# Mutating an antibody against a Streptomyces peptidoglycan binding-like domain

The target is a Streptomyces protein containing a peptidoglycan binding-like domain. The site spans two helical stretches and a loop between them, and the binder is an antibody Fv. Every structure and outcome here reflects a prediction model's view of the interface, not a lab measurement.

Target sequence: MRFNPTALKAAAVATLAAATLGGALAAPASAAPGVPTISVGSKSTHGVWCVQKAVNNWAERTGHGRPLGEDGVFGAGTKAWVVKFQVASGLNNDGKVGPQTGKSILDNAGGYRNYCWTYVPSPN

Starting design: VH: EVQLVESGGGLVQPGGSLRLSCATSGYLSSSDYMHWMRQAPGKGLEWVAGISLRDGSTSYADSVKGRFTISVDKSKNTLYLQMNSLRAEDTAVYYCARVTTSYIGGTYISEEVWGQGTLVTVSS VL: DIQMTQSPSSLSASVGDRVTITCRASQDIVSELNWYQQKPGKAPKLLIYYASSLASGVPSRFSGSGSGTDYTLTISSLQPEDFATYYCQQDLKPPRTFGAGTKVEIK

Structure prediction before any mutation:
Amino acid sequence: MRFNPTALKAAAVATLAAATLGGALAAPASAAPGVPTISVGSKSTHGVWCVQKAVNNWAERTGHGRPLGEDGVFGAGTKAWVVKFQVASGLNNDGKVGPQTGKSILDNAGGYRNYCWTYVPSPN
Amino acid sequence: EVQLVESGGGLVQPGGSLRLSCATSGYLSSSDYMHWMRQAPGKGLEWVAGISLRDGSTSYADSVKGRFTISVDKSKNTLYLQMNSLRAEDTAVYYCARVTTSYIGGTYISEEVWGQGTLVTVSS
Amino acid sequence: DIQMTQSPSSLSASVGDRVTITCRASQDIVSELNWYQQKPGKAPKLLIYYASSLASGVPSRFSGSGSGTDYTLTISSLQPEDFATYYCQQDLKPPRTFGAGTKVEIK
Repeated sequence: MRFNPTALKAAAVATLAAATLGGALAAPASAAPGVPTISVGSKSTHGVWCVQKAVNNWAERTGHGRPLGEDGVFGAGTKAWVVKFQVASGLNNDGKVGPQTGKSILDNAGGYRNYCWTYVPSPN
Repeated sequence: EVQLVESGGGLVQPGGSLRLSCATSGYLSSSDYMHWMRQAPGKGLEWVAGISLRDGSTSYADSVKGRFTISVDKSKNTLYLQMNSLRAEDTAVYYCARVTTSYIGGTYISEEVWGQGTLVTVSS
Repeated sequence: DIQMTQSPSSLSASVGDRVTITCRASQDIVSELNWYQQKPGKAPKLLIYYASSLASGVPSRFSGSGSGTDYTLTISSLQPEDFATYYCQQDLKPPRTFGAGTKVEIK
């Protein structure tokens, strides 16, 4: 099943609205339990989309446009840009989104930070 | 074809202010990235500031941070550099540039257009 | 900030010569390197982006190579219009720092 950014954005808006109404979801102090590392071939389409969105946001701020299709498919192109993001951010540059890279991904997710926290590994 | 024309340079005393303009002949897109560079007489190139047209995020060289402000007016297709608290070392030719990036089949294509420059002289 | 060390600072060459200019970054820049040509009194012109991609309209005698911290601009057969100053620039992250330039002069 291909990732649908439009449907995700609608779900993200609903999730954000519920989070702002609930208040308790506004401060996710802990990482989602057991969120696995996101890398080439990951089946976590929502997590991959979050990675692609955040890397694109970061790339655009540095004058590189939006290099990635935000399709939820972690291929070689996504890996190459994750490596670039990691080098620029002073992270371990293995092209895999573990908790440390995931924190930086969430910092670049813009308005989707709360949605993406569910799907992206991060430290507690 | 986009052309860039800088204006607003001139002679100013230390501590003074100038506003540089960079008029574009085509319309600006939210996917564009724009910068100012400068070159002191007989010296090399120095990057000064950049702005993403998508979200307005800015970045500055340390030498100008807190004194210079980059901004864009999309309705006038014009980039600006507000320069305050000018110093002798700010004397340079100032160039604006526009970067347009696209990805066709994963192939990174970047186009970059520069203006011809405007001279700023900071002198007693 | 990422420091860019460019060498040589100047060189003299004849038409037809193979010319090589090097640029070293103070850290890995993941091929995010541009090369510019500047003639006296003119704005710089982008020659190479992404270490090895030719900008539109740039002759094929120009080529770029390298990875990591070490990058090279090569002009395979120097032409009269190639006498200029050349700059590298890292494009990984702000500040987008330049090398000090290499002046290519007629011998």

Numbering is sequential along each chain. Antibody residues are marked heavy or light, and unmarked residues belong to the target. Each variant is built on, and compared with, the working design, the best one so far.

1. What does heavy Y103F do in CDR-H3? The predicted effect is negative. The tyrosine hydrogen-bonds to the backbone of H64 and rests against R66 and P67. Phenylalanine keeps the ring but lacks the hydroxyl, which probably supplies that bond. The variant has no reliable pose to confirm this.

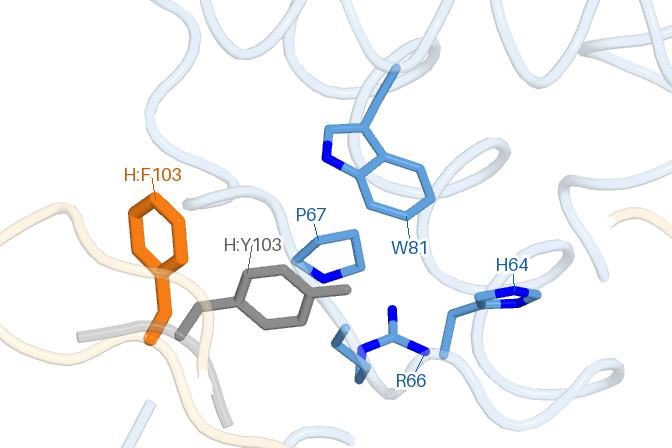
Heavy Y103F near H64, R66, P67 and W81, with the old side chain gray, the new one orange and target residues blue. Each close-up shows one of several predicted models, with close polar atoms joined by dashes; the text follows the consensus of the predictions, so the two can differ.

2. How about heavy Y103I? It comes out far behind in the prediction, again without a dependable pose. Isoleucine has neither hydroxyl nor ring, so the larger loss suggests that the flat surface against R66 and P67 matters too.

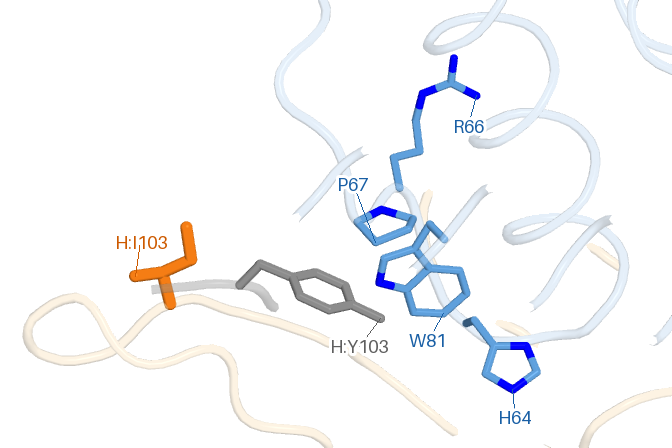
Heavy Y103I, laid onto the earlier pose, beside H64, R66, P67 and W81.

3. What comes of heavy Y33F in CDR-H1? The predicted effect is strongly negative. This tyrosine lies against R61, T62 and G63, where helix gives way to loop, and the variant cannot be placed with confidence. No hydrogen bond to the target is seen for the hydroxyl, so the contacts leave its apparent importance unexplained.

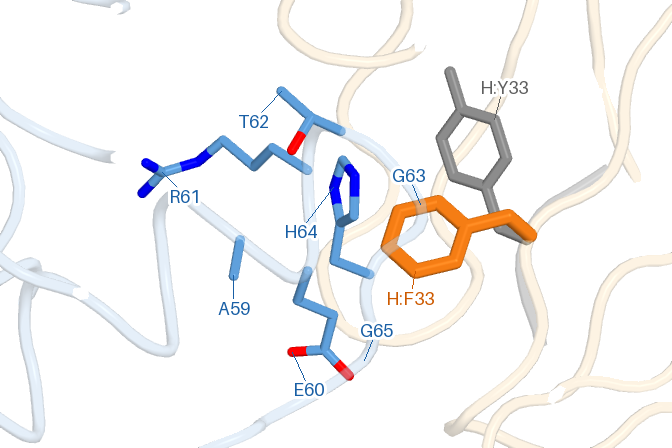
Heavy Y33F, laid onto the earlier pose, beside the stretch from A59 to G65.

4. And heavy Y33P? This variant falls far behind in the prediction, with its pose uncertain. Proline removes the ring that covers R61 through G63 and constrains the antibody's backbone, and either change could hurt.

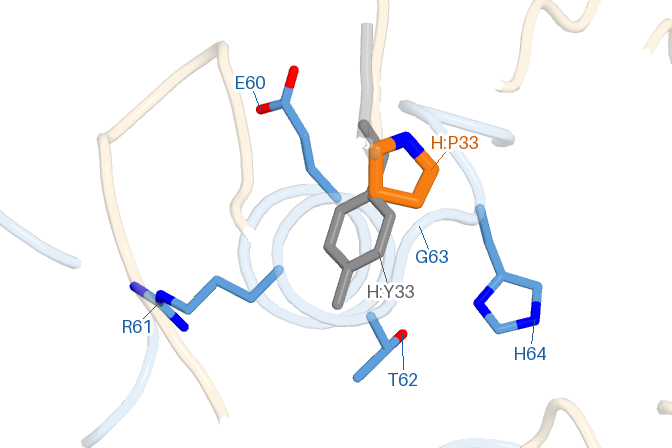
Heavy Y33P, laid onto the earlier pose, beside the stretch from E60 to H64.

5. How does light D28E fare in CDR-L1? It comes out ahead in the prediction and becomes the working design. Aspartate only grazes V87 and N93, while glutamate, one carbon longer, settles against V87. The extra reach plausibly helps, and heavy T101 also gains a hydrogen bond to the G63 backbone.

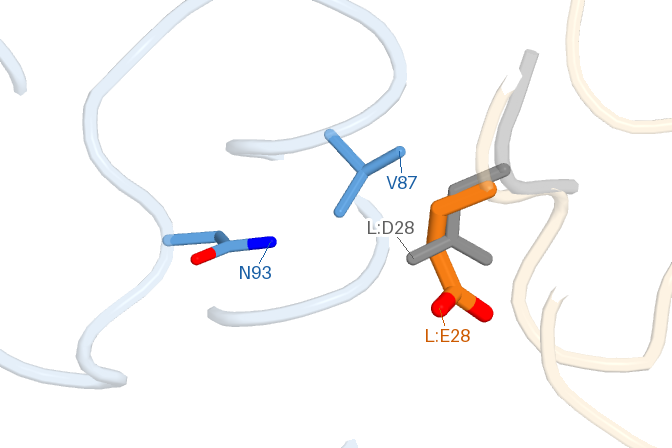
Light D28E beside V87 and N93.

6. What happens with heavy S52L in CDR-H2? The predicted effect is large and negative. The small serine sits against R61, and leucine brings a bulkier, nonpolar group to that spot. With no trustworthy pose, the cause of the loss is unclear.

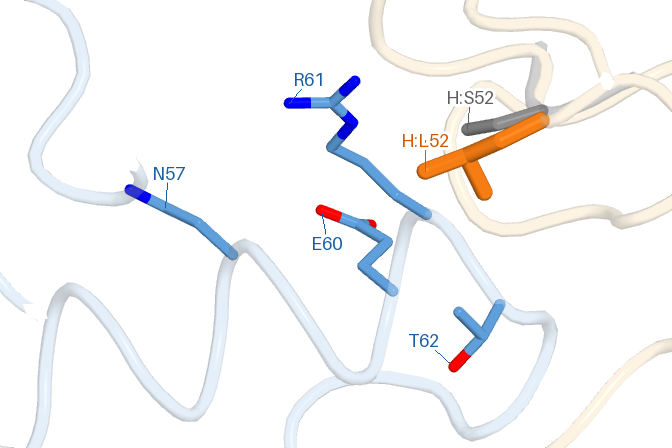
Heavy S52L, laid onto the earlier pose, near N57, E60, R61 and T62.

7. Where does heavy T101N leave the design? Behind, in the prediction. Asparagine keeps threonine's bond to the G63 backbone and its contact with H64, but loses G65. Heavy Y103 also gives up its H64 bond and R66 contact, while heavy Y108 takes up the H64 backbone and P67. That exchange within CDR-H3 may be the cost.

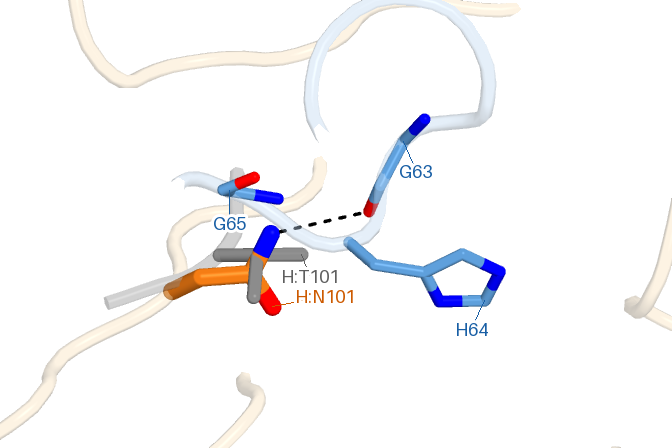
Heavy T101N beside G63, H64 and G65.

8. What is the effect of heavy Y108H, also in CDR-H3? The prediction puts it far behind. Tyrosine only brushes H64, whereas histidine appears in a different pose, touching W49 and hydrogen-bonding to H46 and Y115. These contacts belong to another patch of the target and do not add to the original interface.

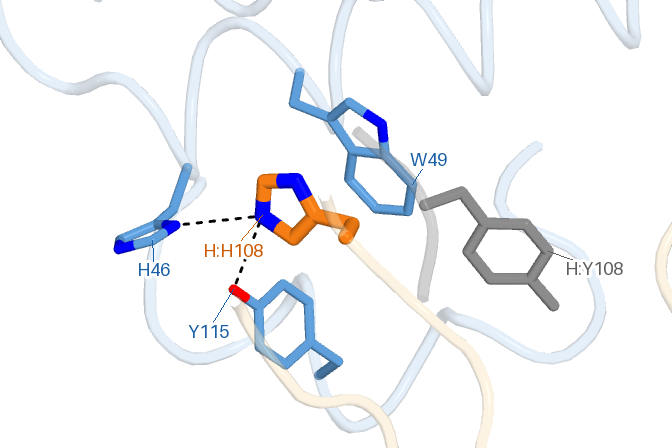
Heavy Y108H near H46, W49 and Y115, with the old binder laid onto the new pose.

9. What does heavy Y33F do now that light E28 is in place? The predicted effect is again strongly negative, with no convincing pose. Both backgrounds favor tyrosine against R61, T62 and G63.

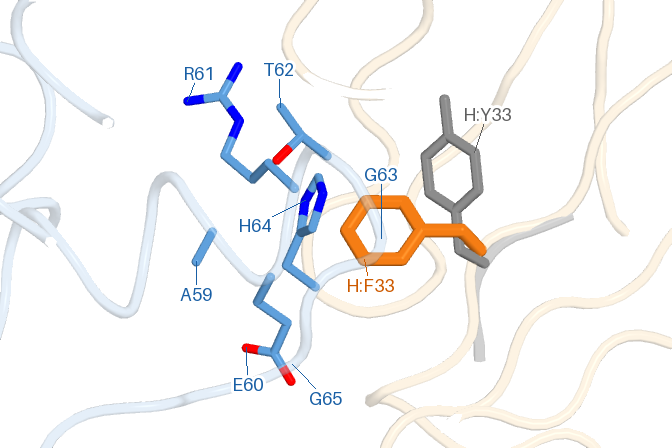
Heavy Y33F, laid onto the earlier pose, with A59 through G65 drawn.

10. How does heavy D55F+S57G+Y103F turn out? It lands far behind in the prediction and cannot be placed reliably. The mutations remove the acid that forms a salt bridge with R61, a serine that skims the same arginine, and the hydroxyl near H64. Heavy Y103F was unfavorable alone, but each mutation's share here is unknown.

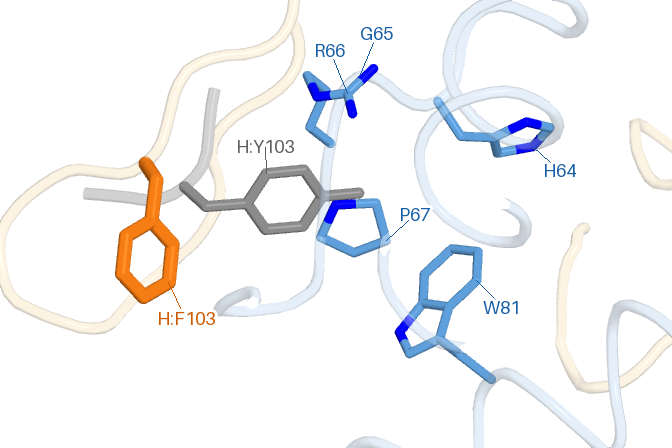
Heavy Y103F from this variant, laid onto the earlier pose, near H64, G65, R66, P67 and W81.

11. What about light R96K in CDR-L3? The predicted effect is positive, and the mutation is carried forward. Arginine and lysine are both positively charged, and both hydrogen-bond to the T62 backbone. The slimmer lysine may fit more easily, though the unchanged contact does not explain the gain.

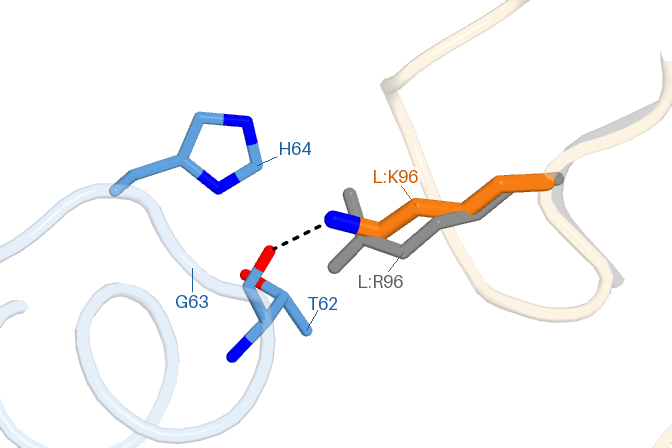
Light R96K beside T62, G63 and H64.

12. What follows from heavy S52L+S57H? The pair comes out ahead in the prediction, and both join the working design. Each serine touched R61. Leucine now spans E60 and R61, plausibly covering their hydrocarbon stems, while histidine stays against R61. Leucine alone fared very poorly in variant 6, so it may depend on the histidine, on light K96, or on both.

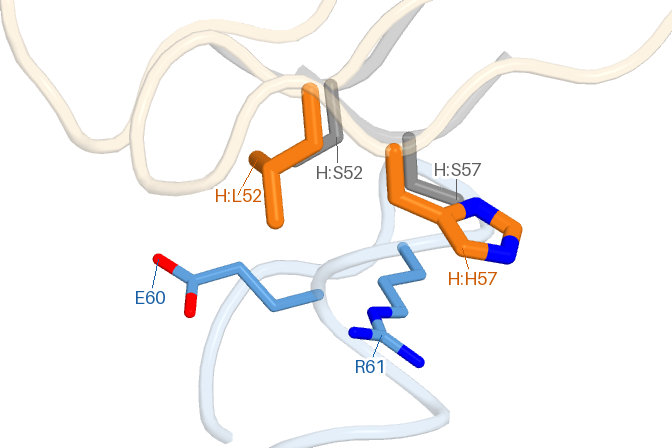
Heavy S52L+S57H beside E60 and R61.

13. How does CDR-H2 respond to heavy L52P+R54W+D55N? The predicted effect is heavily negative. The old residues provide packing on E60 and R61 and a salt bridge to each. In the variant's altered pose, proline has no lasting contact, tryptophan meets M1, F3, P5 and the A88 backbone, and asparagine skims V87 through G90. Losing both charge pairs is a plausible cause, but no mutation is isolated.

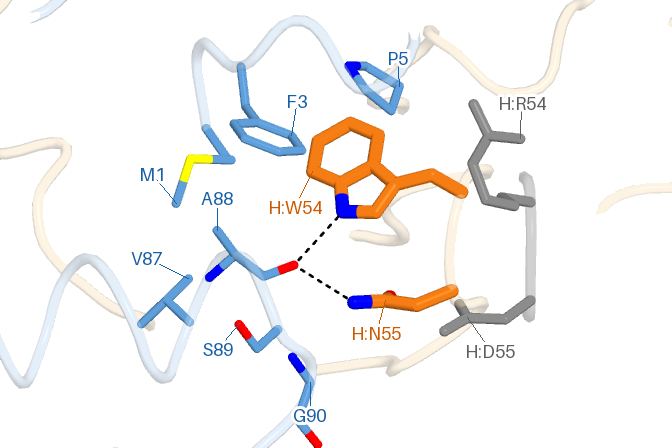
Heavy R54W+D55N near M1, F3, P5 and V87 through G90, with the old binder laid onto the new pose.

14. What is the result of heavy H57A + light K96Y? The prediction leaves it far behind. Alanine still touches R61, and tyrosine keeps the T62 backbone bond while adding packing there. Yet the pose shifts: heavy Y33 loses T62, heavy T101 loses a bond to the G65 backbone, and light E32 no longer lies against H64. The new ring may crowd the loop, or the histidine may be missed.

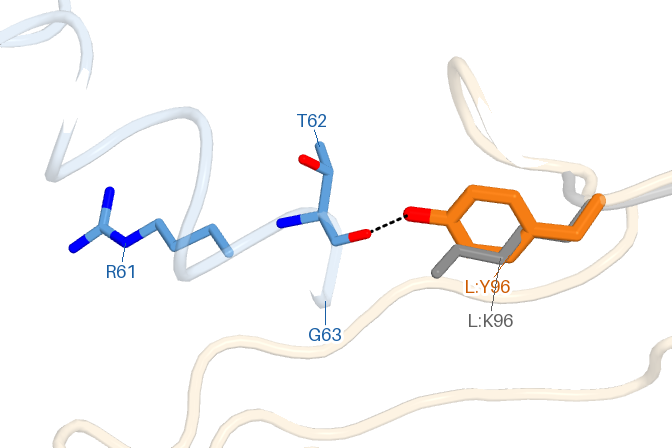
Light K96Y beside R61, T62 and G63.

15. How does heavy T101N + light S31D+Y50A perform? Its predicted effect is positive, and all three mutations stay. Threonine touched H64 and bonded to the G65 backbone, while asparagine bonds to the G63 backbone and contacts both H64 and G65. Light position 31 has no steady contact before or after, and light Y50A removes a faint touch on K84. Heavy T101N lost ground alone in variant 7, so it cannot simply take the credit.

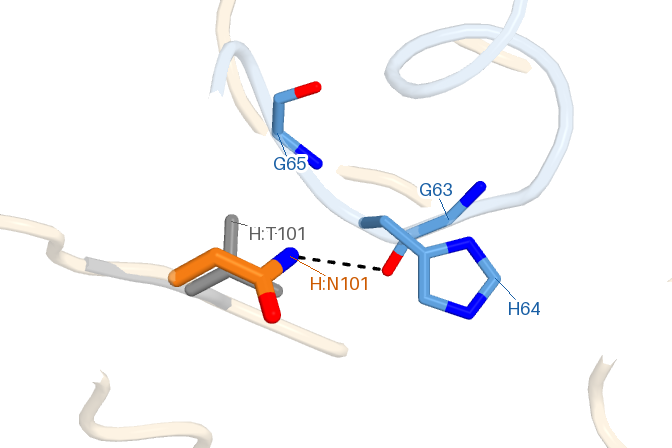
Heavy T101N from this variant, with G63, H64 and G65.

16. What does heavy Y108K bring? The predicted effect is about neutral, so the working design stands. Lysine, like tyrosine, only grazes H64. Elsewhere, contacts slip between heavy Y33 and R61 and between heavy N101 and G65, and light E32 loses its H64 hydrogen bond, at no clear cost. Given the histidine result, this position's tolerance seems to depend on the replacement.

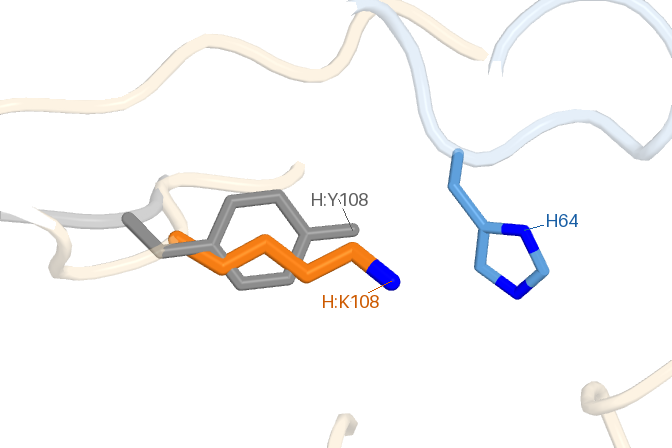
Heavy Y108K beside H64.

17. What happens with heavy L52F? It comes out behind in the prediction. Phenylalanine touches E60 and R61 as leucine does, but heavy R54 no longer packs against E60. Heavy Y103 trades its H64 backbone bond for one to P67, and heavy Y108 bonds to the H64 and G65 backbones. The larger ring may unsettle its neighbors more than the new bonds can offset.

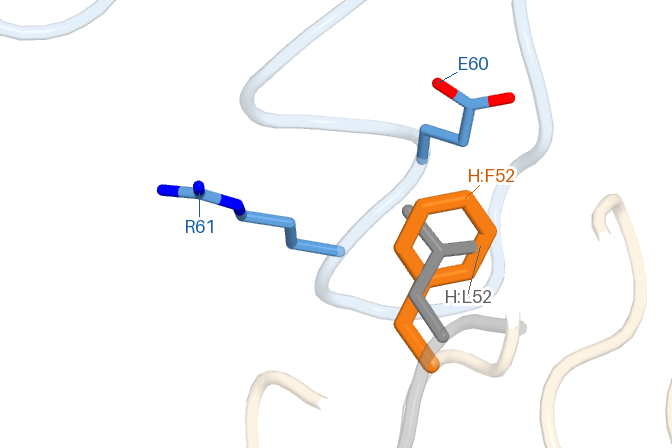
Heavy L52F beside E60 and R61.

The best design overall is variant 15, which carries heavy S52L+S57H+T101N and light D28E+S31D+Y50A+R96K. It comes out far ahead of the start in the prediction, with a confidently modelled interface.

Final design: VH: EVQLVESGGGLVQPGGSLRLSCATSGYLSSSDYMHWMRQAPGKGLEWVAGILLRDGHTSYADSVKGRFTISVDKSKNTLYLQMNSLRAEDTAVYYCARVTNSYIGGTYISEEVWGQGTLVTVSS VL: DIQMTQSPSSLSASVGDRVTITCRASQEIVDELNWYQQKPGKAPKLLIYAASSLASGVPSRFSGSGSGTDYTLTISSLQPEDFATYYCQQDLKPPKTFGAGTKVEIK

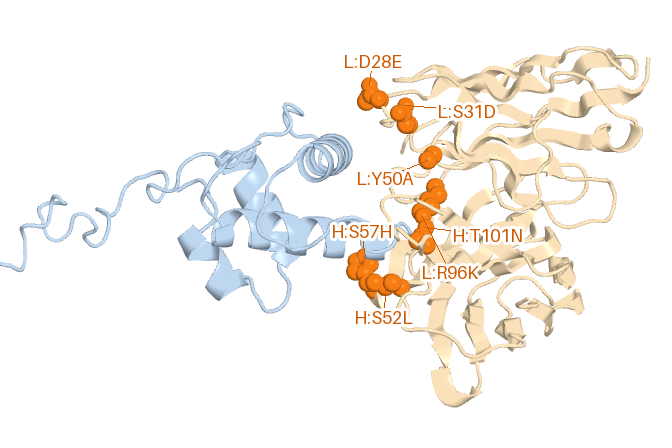
The whole final complex, with the target pale blue, the binder pale orange and side chains that differ from the start as orange spheres.

So what does this target want? At E60 and R61, the predictions favor complementary charges from heavy R54 and D55, even though heavy R54 also sits near the like-charged R66. Heavy L52 and H57 add packing there as a pair, and heavy Y33 covers R61 through G63.

From T62 into the loop, they favor side chains that hydrogen-bond to the target's backbone: light K96 to T62, heavy N101 to G63 in the final combination, and heavy Y103 to H64, with its ring against R66 and P67. Light E32 and D91 also bond to H64. On the other helix, light E32 pairs with K84, while light E28, V30, L92 and K93 supply packing across K84, V87 and A88.

The predictions argue against replacing heavy Y33 or Y103, even with phenylalanine, and against phenylalanine at heavy 52 or histidine at heavy 108. Combinations that strip the CDR-H2 charges, or pair heavy A57 with light Y96, also fare poorly. Heavy L52 and N101 are favored only alongside other mutations, so each is best judged in its full sequence context.